The target is a nuclear transport factor 2 family protein from a Chloroflexota bacterium.

Target sequence: MPIDEQELIDLQNDWMDAWQRQDRARLEVILAPEFTLTSARTDQLVDRAEWLRLLDAVKAESFAYSEFRIDVFGDAAVVRSRLTQVATVGDQRWDATFALTDVWIRRHGRWQVVARHSSNPPSQAFTD

Starting nanobody, numbered sequentially along the chain: EVQLVESGGGLVQAGGSLRLSCVASGITVRSSLLAWYRQPPGNERDWVATIGLFILNYADSVKGRFTVSRDNAKNTLYLQMNSLEPEDTATYYCWDAFHNIWGQGTLVTVSS

Backbone model:
């Protein structure tokens, strides 16, 4: 496996591990200052500060990535994956699977994520 | 200060529809993690639905009948309730997860 691909896989996991540990300092290293997120359930752009606010309310209980596909274009990379995550908000707990596309940029010798698109897999979960 | 004010409750016959509103101040509904809960008479509070920037989940008992949406210009969260059943009778609350703030609730009564 190419070194850049393994590094990106490690960073994908480190991102979720840092969220689970509520390690804001590490998350601020992984997320680029211009990081944004879109998802299938909102038509709005989520910025870095808004994403980081999740630490205040959402407890990531567990996660597992699968189905990685990584395309490296010099100092840019597109990482596709599936993420199954168990999370808790207040007294509600749920298990969700996401189809993800993440865009990473290498600057000053390190990769940072600049964009995530998150969708639900095709299923009845979208019929609401 | 964060405030949530529910409205739109009332009496409706089984099979009917109703839309609840939760008007927020002190927070921005667009970027908040918000939920609807309900408390049937004489019972514990039950989770109904949660909406956030990339989260949208419903309780099994309401899937396919209830829809949560936002109007960012009005800073308002909605709960559209269709195909109402007598067991949907409850006081409905909106909740802001980031601040742990509840609205005062709005009563929905579904008659058979």
């Amino acid at each position: 496996m190419p070194i850049d691909e393994q590094e990106l896989i490690d960073l994908q996991n480190d991102w979720m591990d840092a969220w689970q540990r509520q390690d804001r300092a590490r998350l601020e290293v992984i997320l680029a200052p211009e990081f944004t997120l879109t998802s299938a359930r909102t038509d709005q752009l989520v910025d870095r500060a808004e994403w980081l606010r999740l630490l205040d309310a959402v407890k990531a209980e567990s996660f597992a990535y699968s189905e990685f596909r990584i395309d490296v274009f010099g100092d840019a990379a597109v990482v596709r994956s599936r993420l199954t995550q168990v999370a808790t908000v207040g007294d509600q707990r749920w298990d969700a699977t996401f189809a993800l596309t993440d865009v990473w940029i290498r600057r000053h010798g390190r990769w940072q994520v600049v964009a995530r698109h998150s969708s639900n897999p095709p299923s009845q979960a979208f019929t609401d | 200060e964060v405030q949530l004010v529910e409205s739109g409750g009332g009496l409706v016959q089984a099979g009917g529809s109703l839309r609840l509103s939760c008007v927020a101040s002190g927070i921005t509904v667009r970027s908040s993690l918000l939920a609807w809960y309900r408390q049937p008479p004489g019972n514990e509070r039950d989770w109904v639905a949660t909406i956030g920037l990339f989260i949208l989940n419903y309780a099994d008992s309401v899937k396919g009948r209830f829809t949560v949406s936002r109007d960012n210009a009005k800073n308002t969260l909605y709960l559209q309730m269709n195909s109402l059943e007598p067991e949907d009778t409850a006081t409905y609350y909106c909740w802001d997860a980031f601040h742990n703030i509840w609205g005062q609730g709005t009563l929905v009564t579904v008659s058979s």

Every structure and binding outcome here is computed; none has been measured.

How does the mutant R30W, I55R, L56Y change binding? In the binder's CDR1, Arg30 hydrogen-bonds to target Gln44 and the Leu45 backbone and forms a salt bridge with Glu50. In CDR2, Ile55 rests on target Trp94, and Leu56 on target Arg41.

Prediction: It erodes binding. The mutant cannot be placed reliably on the target. Losing the salt bridge and putting a charge beside Trp94 are both possible causes.

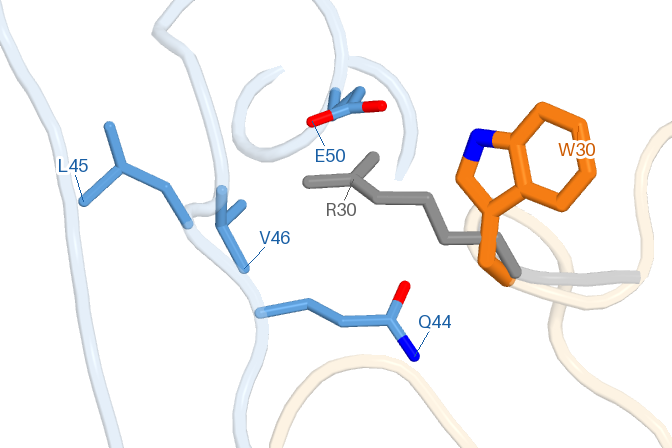
R30W near target Gln44, Leu45 and Glu50, overlaid on the earlier pose, with the old side chain gray, the new one orange and target residues blue. Here and below, any dashes link polar atoms that lie close in one sampled model; only those that persist from model to model count as bonds in the text.

Should L53V, Y58F, F98Y keep, gain or lose binding? Binder Leu53 in CDR2 touches target Val46 and Glu50, while Tyr58 has no lasting contact. Phe98 in CDR3 lies against Arg53 and Ala57 on a target helix.

Prediction: Likely to lose binding. Its position on the target is uncertain, so contacts cannot say which of these conservative swaps matters.

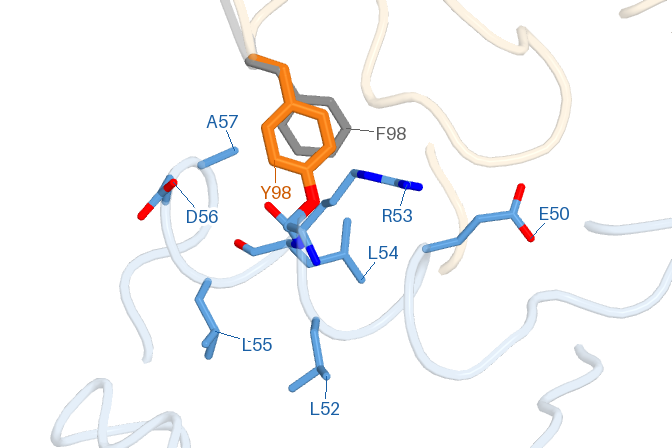
F98Y beside target Arg53, Leu54 and Ala57.

Does S31L, L53E, Y58K give better affinity than the best design so far? Binder Ser31 in CDR1 touches target Glu50 and hydrogen-bonds to Arg53. Leu53 meets target Val46 and Glu50, and Tyr58 has no steady partner.

Prediction: No, poorer affinity. No dependable pose emerges. Leucine cannot make serine's side-chain hydrogen bond, and the new glutamate may repel target Glu50.

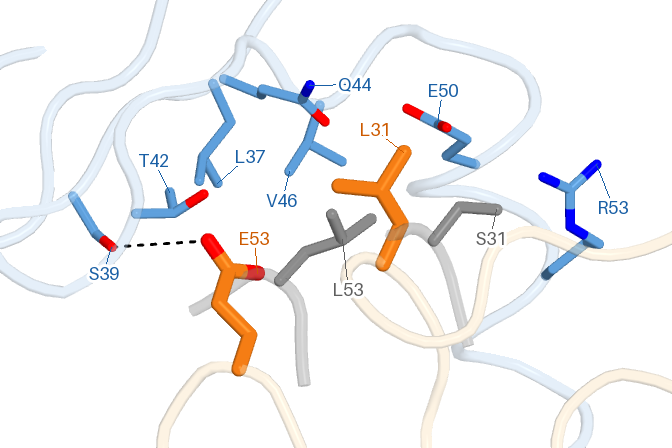
L53E and S31L near target Val46, Glu50 and Arg53.

What does R30N, I55R, F98N do to binding? These swaps replace the binder's salt bridge partner for target Glu50, its isoleucine on target Trp94, and its ring on target Arg53 and Ala57.

Prediction: It weakens binding, and the pose is unreliable. Two hydrophobic contacts turn polar as the salt bridge is removed, so any of them could be responsible.

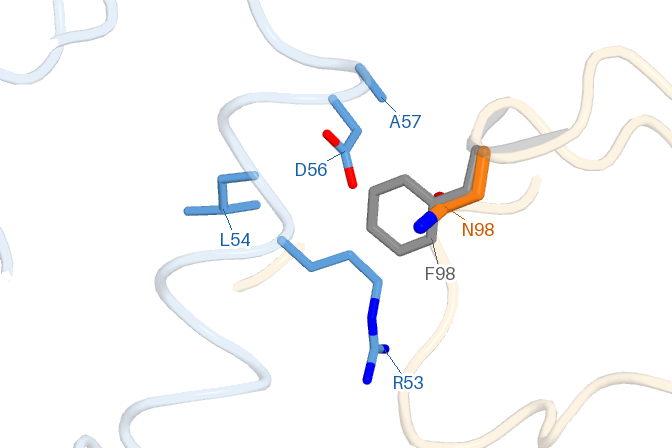
F98N near target Arg53 and Ala57, overlaid on the earlier pose.

Is F98Q alone expected to keep, gain or lose binding? The binder's ring here leans on target Arg53 and Ala57.

Prediction: Likely to lose it. The model finds no convincing placement. A polar amide is probably a poor cover for alanine and the greasy stem of arginine.

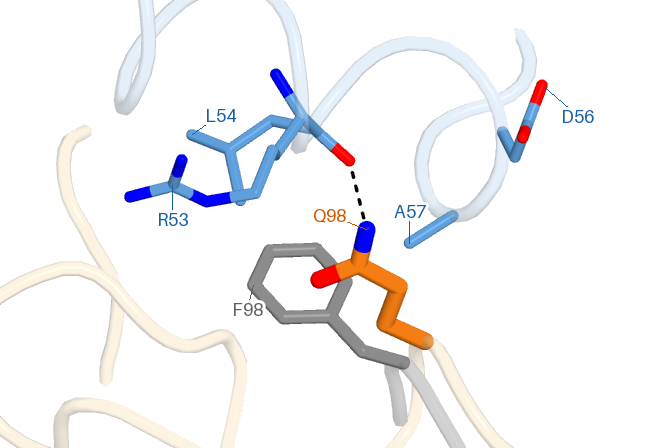
F98Q beside target Arg53, Leu54 and Ala57.

Does S31N, I55P, F98M improve affinity? Binder Ser31 meets target Glu50 and Arg53, Ile55 meets Trp94, and binder Phe98 meets Arg53 and Ala57.

Prediction: No, about equal affinity, so the starting design stays. The pose shifts: Asn31 grazes target Gln44 and Leu45, Pro55 touches target Arg41, Trp94 and Phe98, and Met98 covers target Arg53, Leu54 and Ala57. Binder Arg30 loses its hydrogen bonds and salt bridge, but new bonds to target Gln92 and Arg41 may compensate.

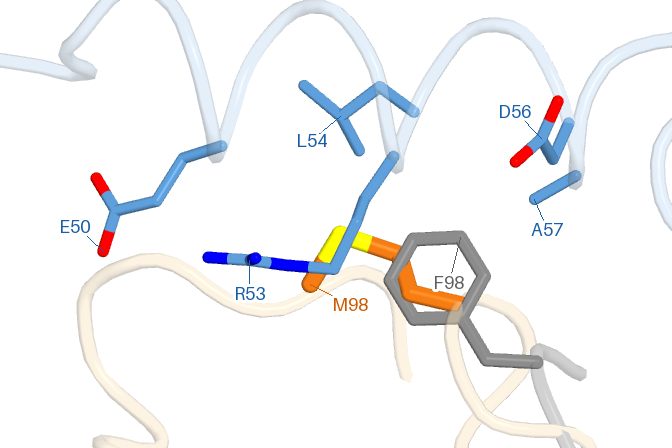
F98M beside target Arg53, Leu54 and Ala57.

How does L56T affect binding? Binder Leu56 lies against Arg41 in a target loop.

Prediction: It erodes binding. The pose is in doubt, but the shorter, more polar threonine may cover less of the arginine's stem.

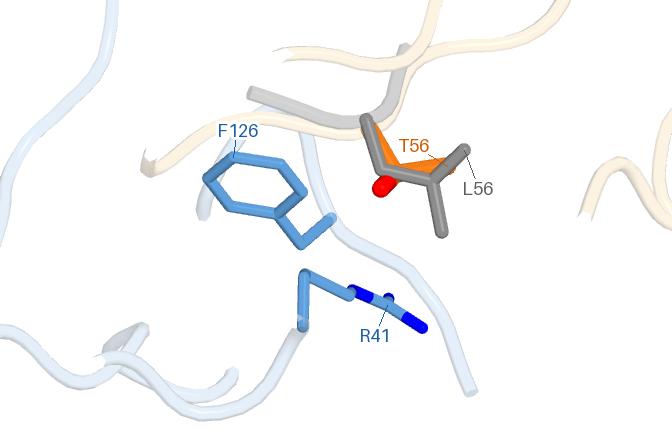
L56T near target Arg41 and Phe126.

Will F98Y by itself keep, gain or lose binding? It adds just a hydroxyl to the binder ring on target Arg53 and Ala57.

Prediction: Likely to lose binding, with no trustworthy pose. Since glutamine also hurt and methionine appeared in a neutral mutant, this spot seems to prefer nonpolar side chains.

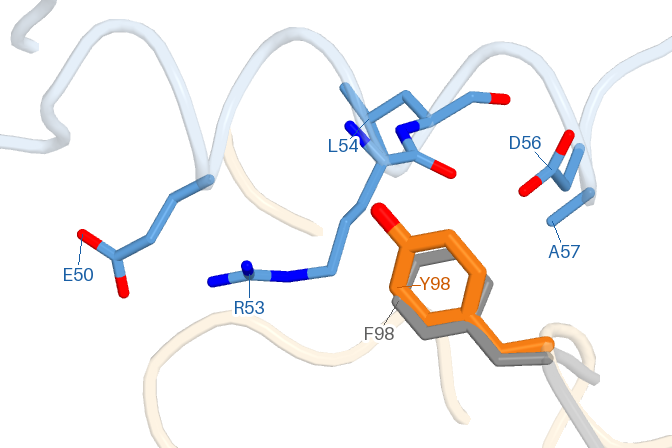
F98Y beside target Arg53, Asp56 and Ala57.

Does L33G give better affinity? Binder Leu33 in CDR1 sits against Val89 on a target strand.

Prediction: No, poorer affinity. The binder has no well-defined placement. Removing the side chain probably leaves a gap over the valine and may loosen the binder's backbone.

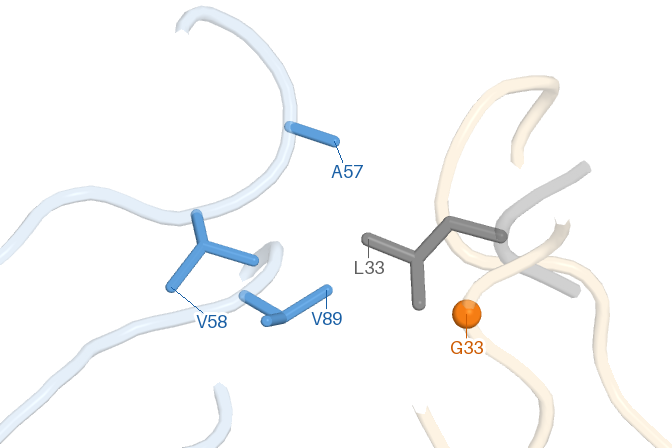
L33G near target Ala57, Val58 and Val89.

How does S31N alone change binding? Binder Ser31 touches target Glu50 and hydrogen-bonds to Arg53 through both side chain and backbone.

Prediction: It boosts binding greatly, and this becomes the best design so far. Asn31 itself keeps only the backbone bond. However, the backbones of binder Arg30 and Leu53 now bond to target Gln44, and binder Tyr37 bonds to the backbone of target Asp91, replacing earlier bonds to those two residues. The gain may come from this reseating.

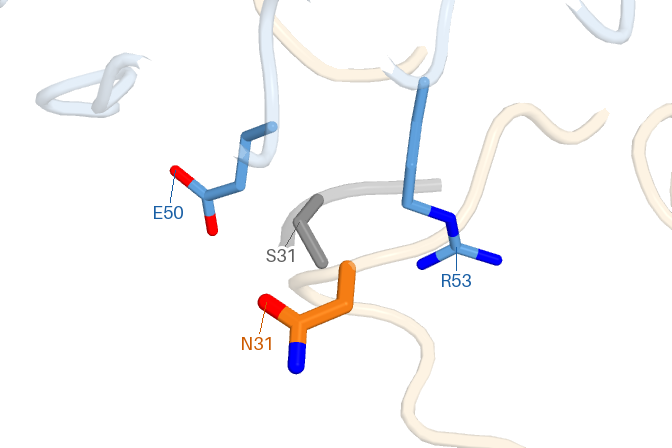
S31N beside target Glu50 and Arg53.

With Asn31 in place, should L56G, N57F, H99G keep, gain or lose binding? Binder Leu56 touches target Arg41 and bonds to it through the backbone. Asn57 in CDR2 touches target Gln92, and His99 in CDR3 has no regular contact.

Prediction: Likely to lose a great deal. Phe57 reaches target Trp94, Ala96 and Phe98, but Gly56 hardly meets Arg41, and binder Tyr37 loses its bond to Asp91. The earlier threonine result makes losing Leu56 a plausible cause.

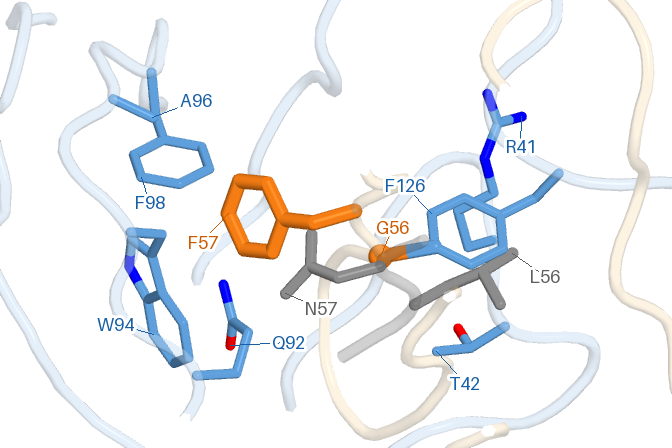
N57F and L56G near target Arg41, Trp94, Ala96 and Phe98.

Does L33Q improve on the best design so far? Binder Leu33 still rests on target Val89.

Prediction: No, far poorer affinity, and no reliable pose. With both glycine and glutamine faring badly, the valine appears to need a hydrophobic partner.

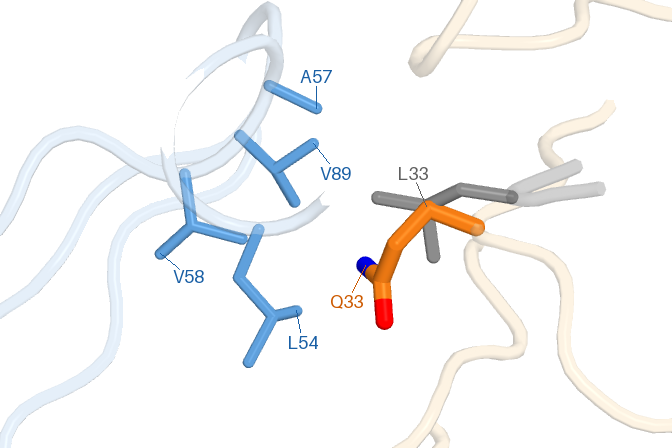
L33Q near target Leu54, Val58 and Val89.

What does N31S, H99N, N100D do to binding? Binder Asn31 makes a backbone bond to target Arg53, while His99 and Asn100 in CDR3 have no steady contacts.

Prediction: It erodes binding. Ser31 only brushes target Glu50, and the new CDR3 residues remain unengaged. Both backbone bonds to target Gln44 that arrived with Asn31 disappear, which suggests the reversal is responsible.

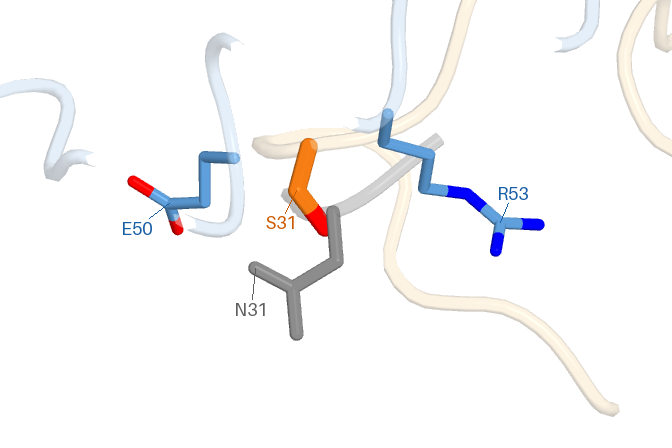
N31S beside target Glu50 and Arg53.

Is N31D, F54S, F98Y likely to keep, gain or lose binding? Binder Asn31 bonds to target Arg53, and binder Phe98 touches Arg53 and Ala57. Phe54 in CDR2 nestles among target Leu37, Trp51 and Leu54.

Prediction: Likely to lose heavily. Asp31 brings a negative charge close to target Glu50. Ser54 gives up the hydrophobic contacts and makes a backbone bond to target Arg41, while binder Leu56 loses its own. Tyr98 adds contact with target Asp56, but this swap already hurt alone. All three may contribute.

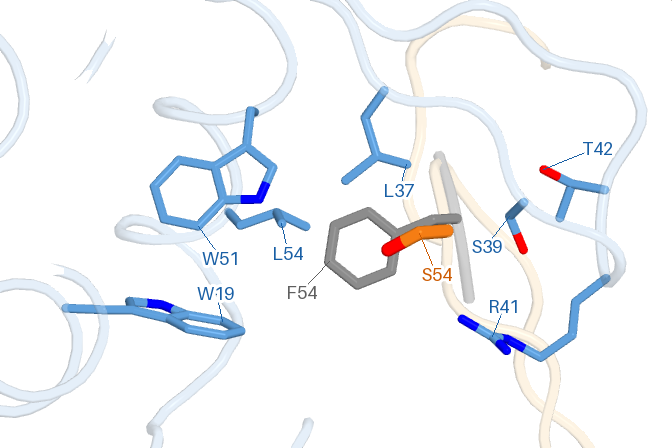
F54S near target Leu37, Arg41, Trp51 and Leu54.

Does R30Y give better affinity? Binder Arg30 lies on target Gln44, bonds to it through the backbone and pairs with Glu50.

Prediction: No, much poorer affinity. The pose is uncertain, but tyrosine cannot form the salt bridge, and this design may depend on it.

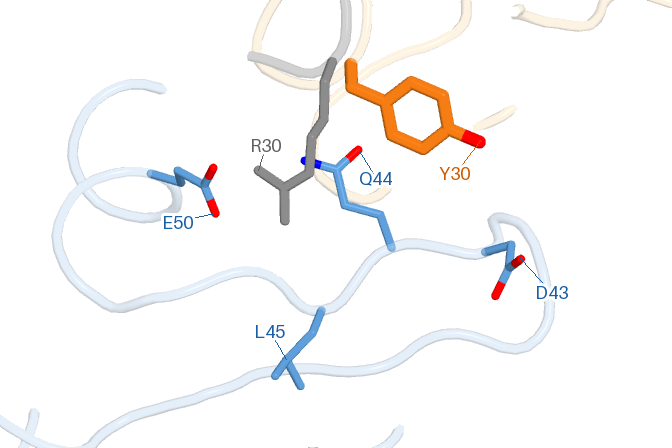
R30Y near target Asp43, Gln44, Leu45 and Glu50, overlaid on the earlier pose.

How does F54Q change binding? The binder's ring sits among target Leu37, Trp51 and Leu54.

Prediction: It boosts binding, and Gln54 joins Asn31 in the best design so far. Of those partners, glutamine touches only Leu37, so the contacts do not explain the gain. Perhaps a long, flexible side chain fits more easily than a rigid ring.

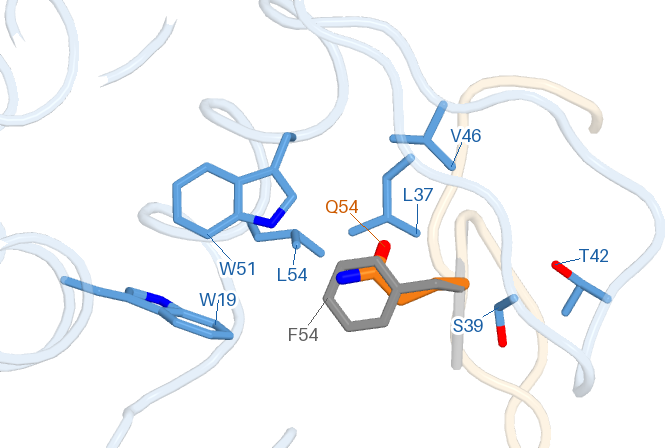
F54Q near target Leu37, Ser39, Trp51 and Leu54.

Should R30Y, I55F, N57F keep, gain or lose binding? Binder Arg30 holds target Gln44 and Glu50. Ile55 only skims target Thr42, Leu54, Val58, Val89 and Trp94, and Asn57 touches Gln92.

Prediction: Likely to gain binding, and all three swaps are kept. Phe55 settles against target Leu54, Trp94 and Phe98, while Phe57 covers target Gln92, Trp94, Ala96 and Phe98. Tyr30 lies on target Asp43 and Gln44, keeping the backbone bond to Gln44 and bonding to the Leu45 backbone. R30Y hurt alone and N57F appeared in a losing mutant, so context matters. The two phenylalanines may anchor the binder well enough to spare the salt bridge, though no swap can be credited separately.

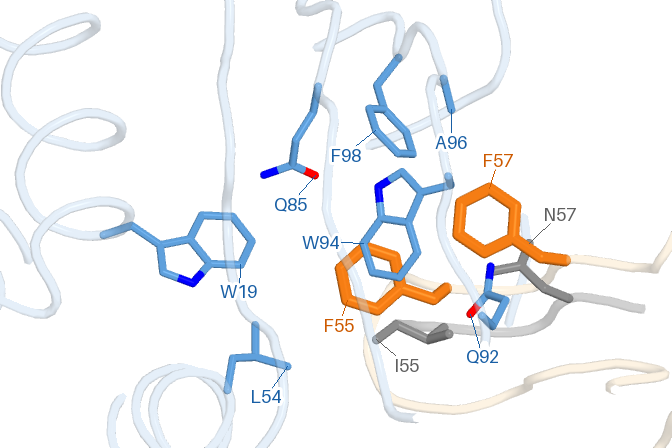
I55F and N57F near target Leu54, Gln92, Trp94, Ala96 and Phe98.

The best design overall carries R30Y, S31N, F54Q, I55F and N57F. It is predicted to bind far better than the start, with a confidently modelled interface.

Final sequence: EVQLVESGGGLVQAGGSLRLSCVASGITVYNSLLAWYRQPPGNERDWVATIGLQFLFYADSVKGRFTVSRDNAKNTLYLQMNSLEPEDTATYYCWDAFHNIWGQGTLVTVSS

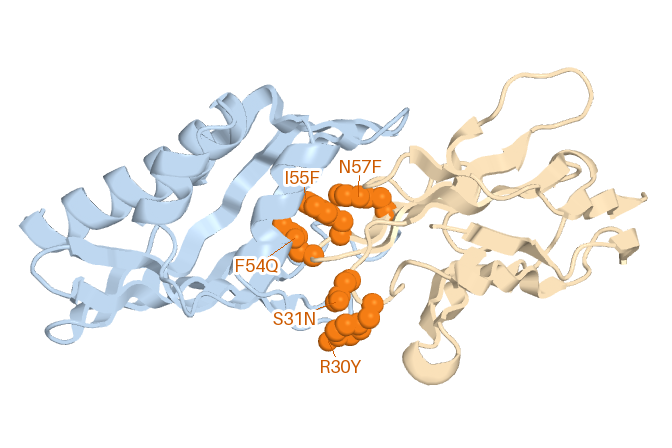
The final complex, with the target pale blue, the binder pale orange and side chains that differ from the start as orange spheres.

Against this target, the predictions favor hydrophobic cover. That means aromatic rings at binder positions 55 and 57, together over target Trp94 and Phe98, leucine at 33 on target Val89, leucine at 56 on target Arg41, and a nonpolar side chain at 98 on target Arg53 and Ala57. Binder Trp95 also touches target Val89, while framework Tyr37 and Trp47 meet Asp91 and Gln92, though none of these three was varied.

The predictions also favor hydrogen bonds along the target's Ser39 to Leu45 stretch, many made by the backbones of binder residues 30, 53 and 54, with framework Arg70 pairing with target Asp43. Asparagine is preferred to serine at binder position 31, and glutamine to phenylalanine at 54. They argue against small or polar replacements at 33 and 56, polar groups at 98, acidic side chains near target Glu50, and giving up Arg30 without added support elsewhere.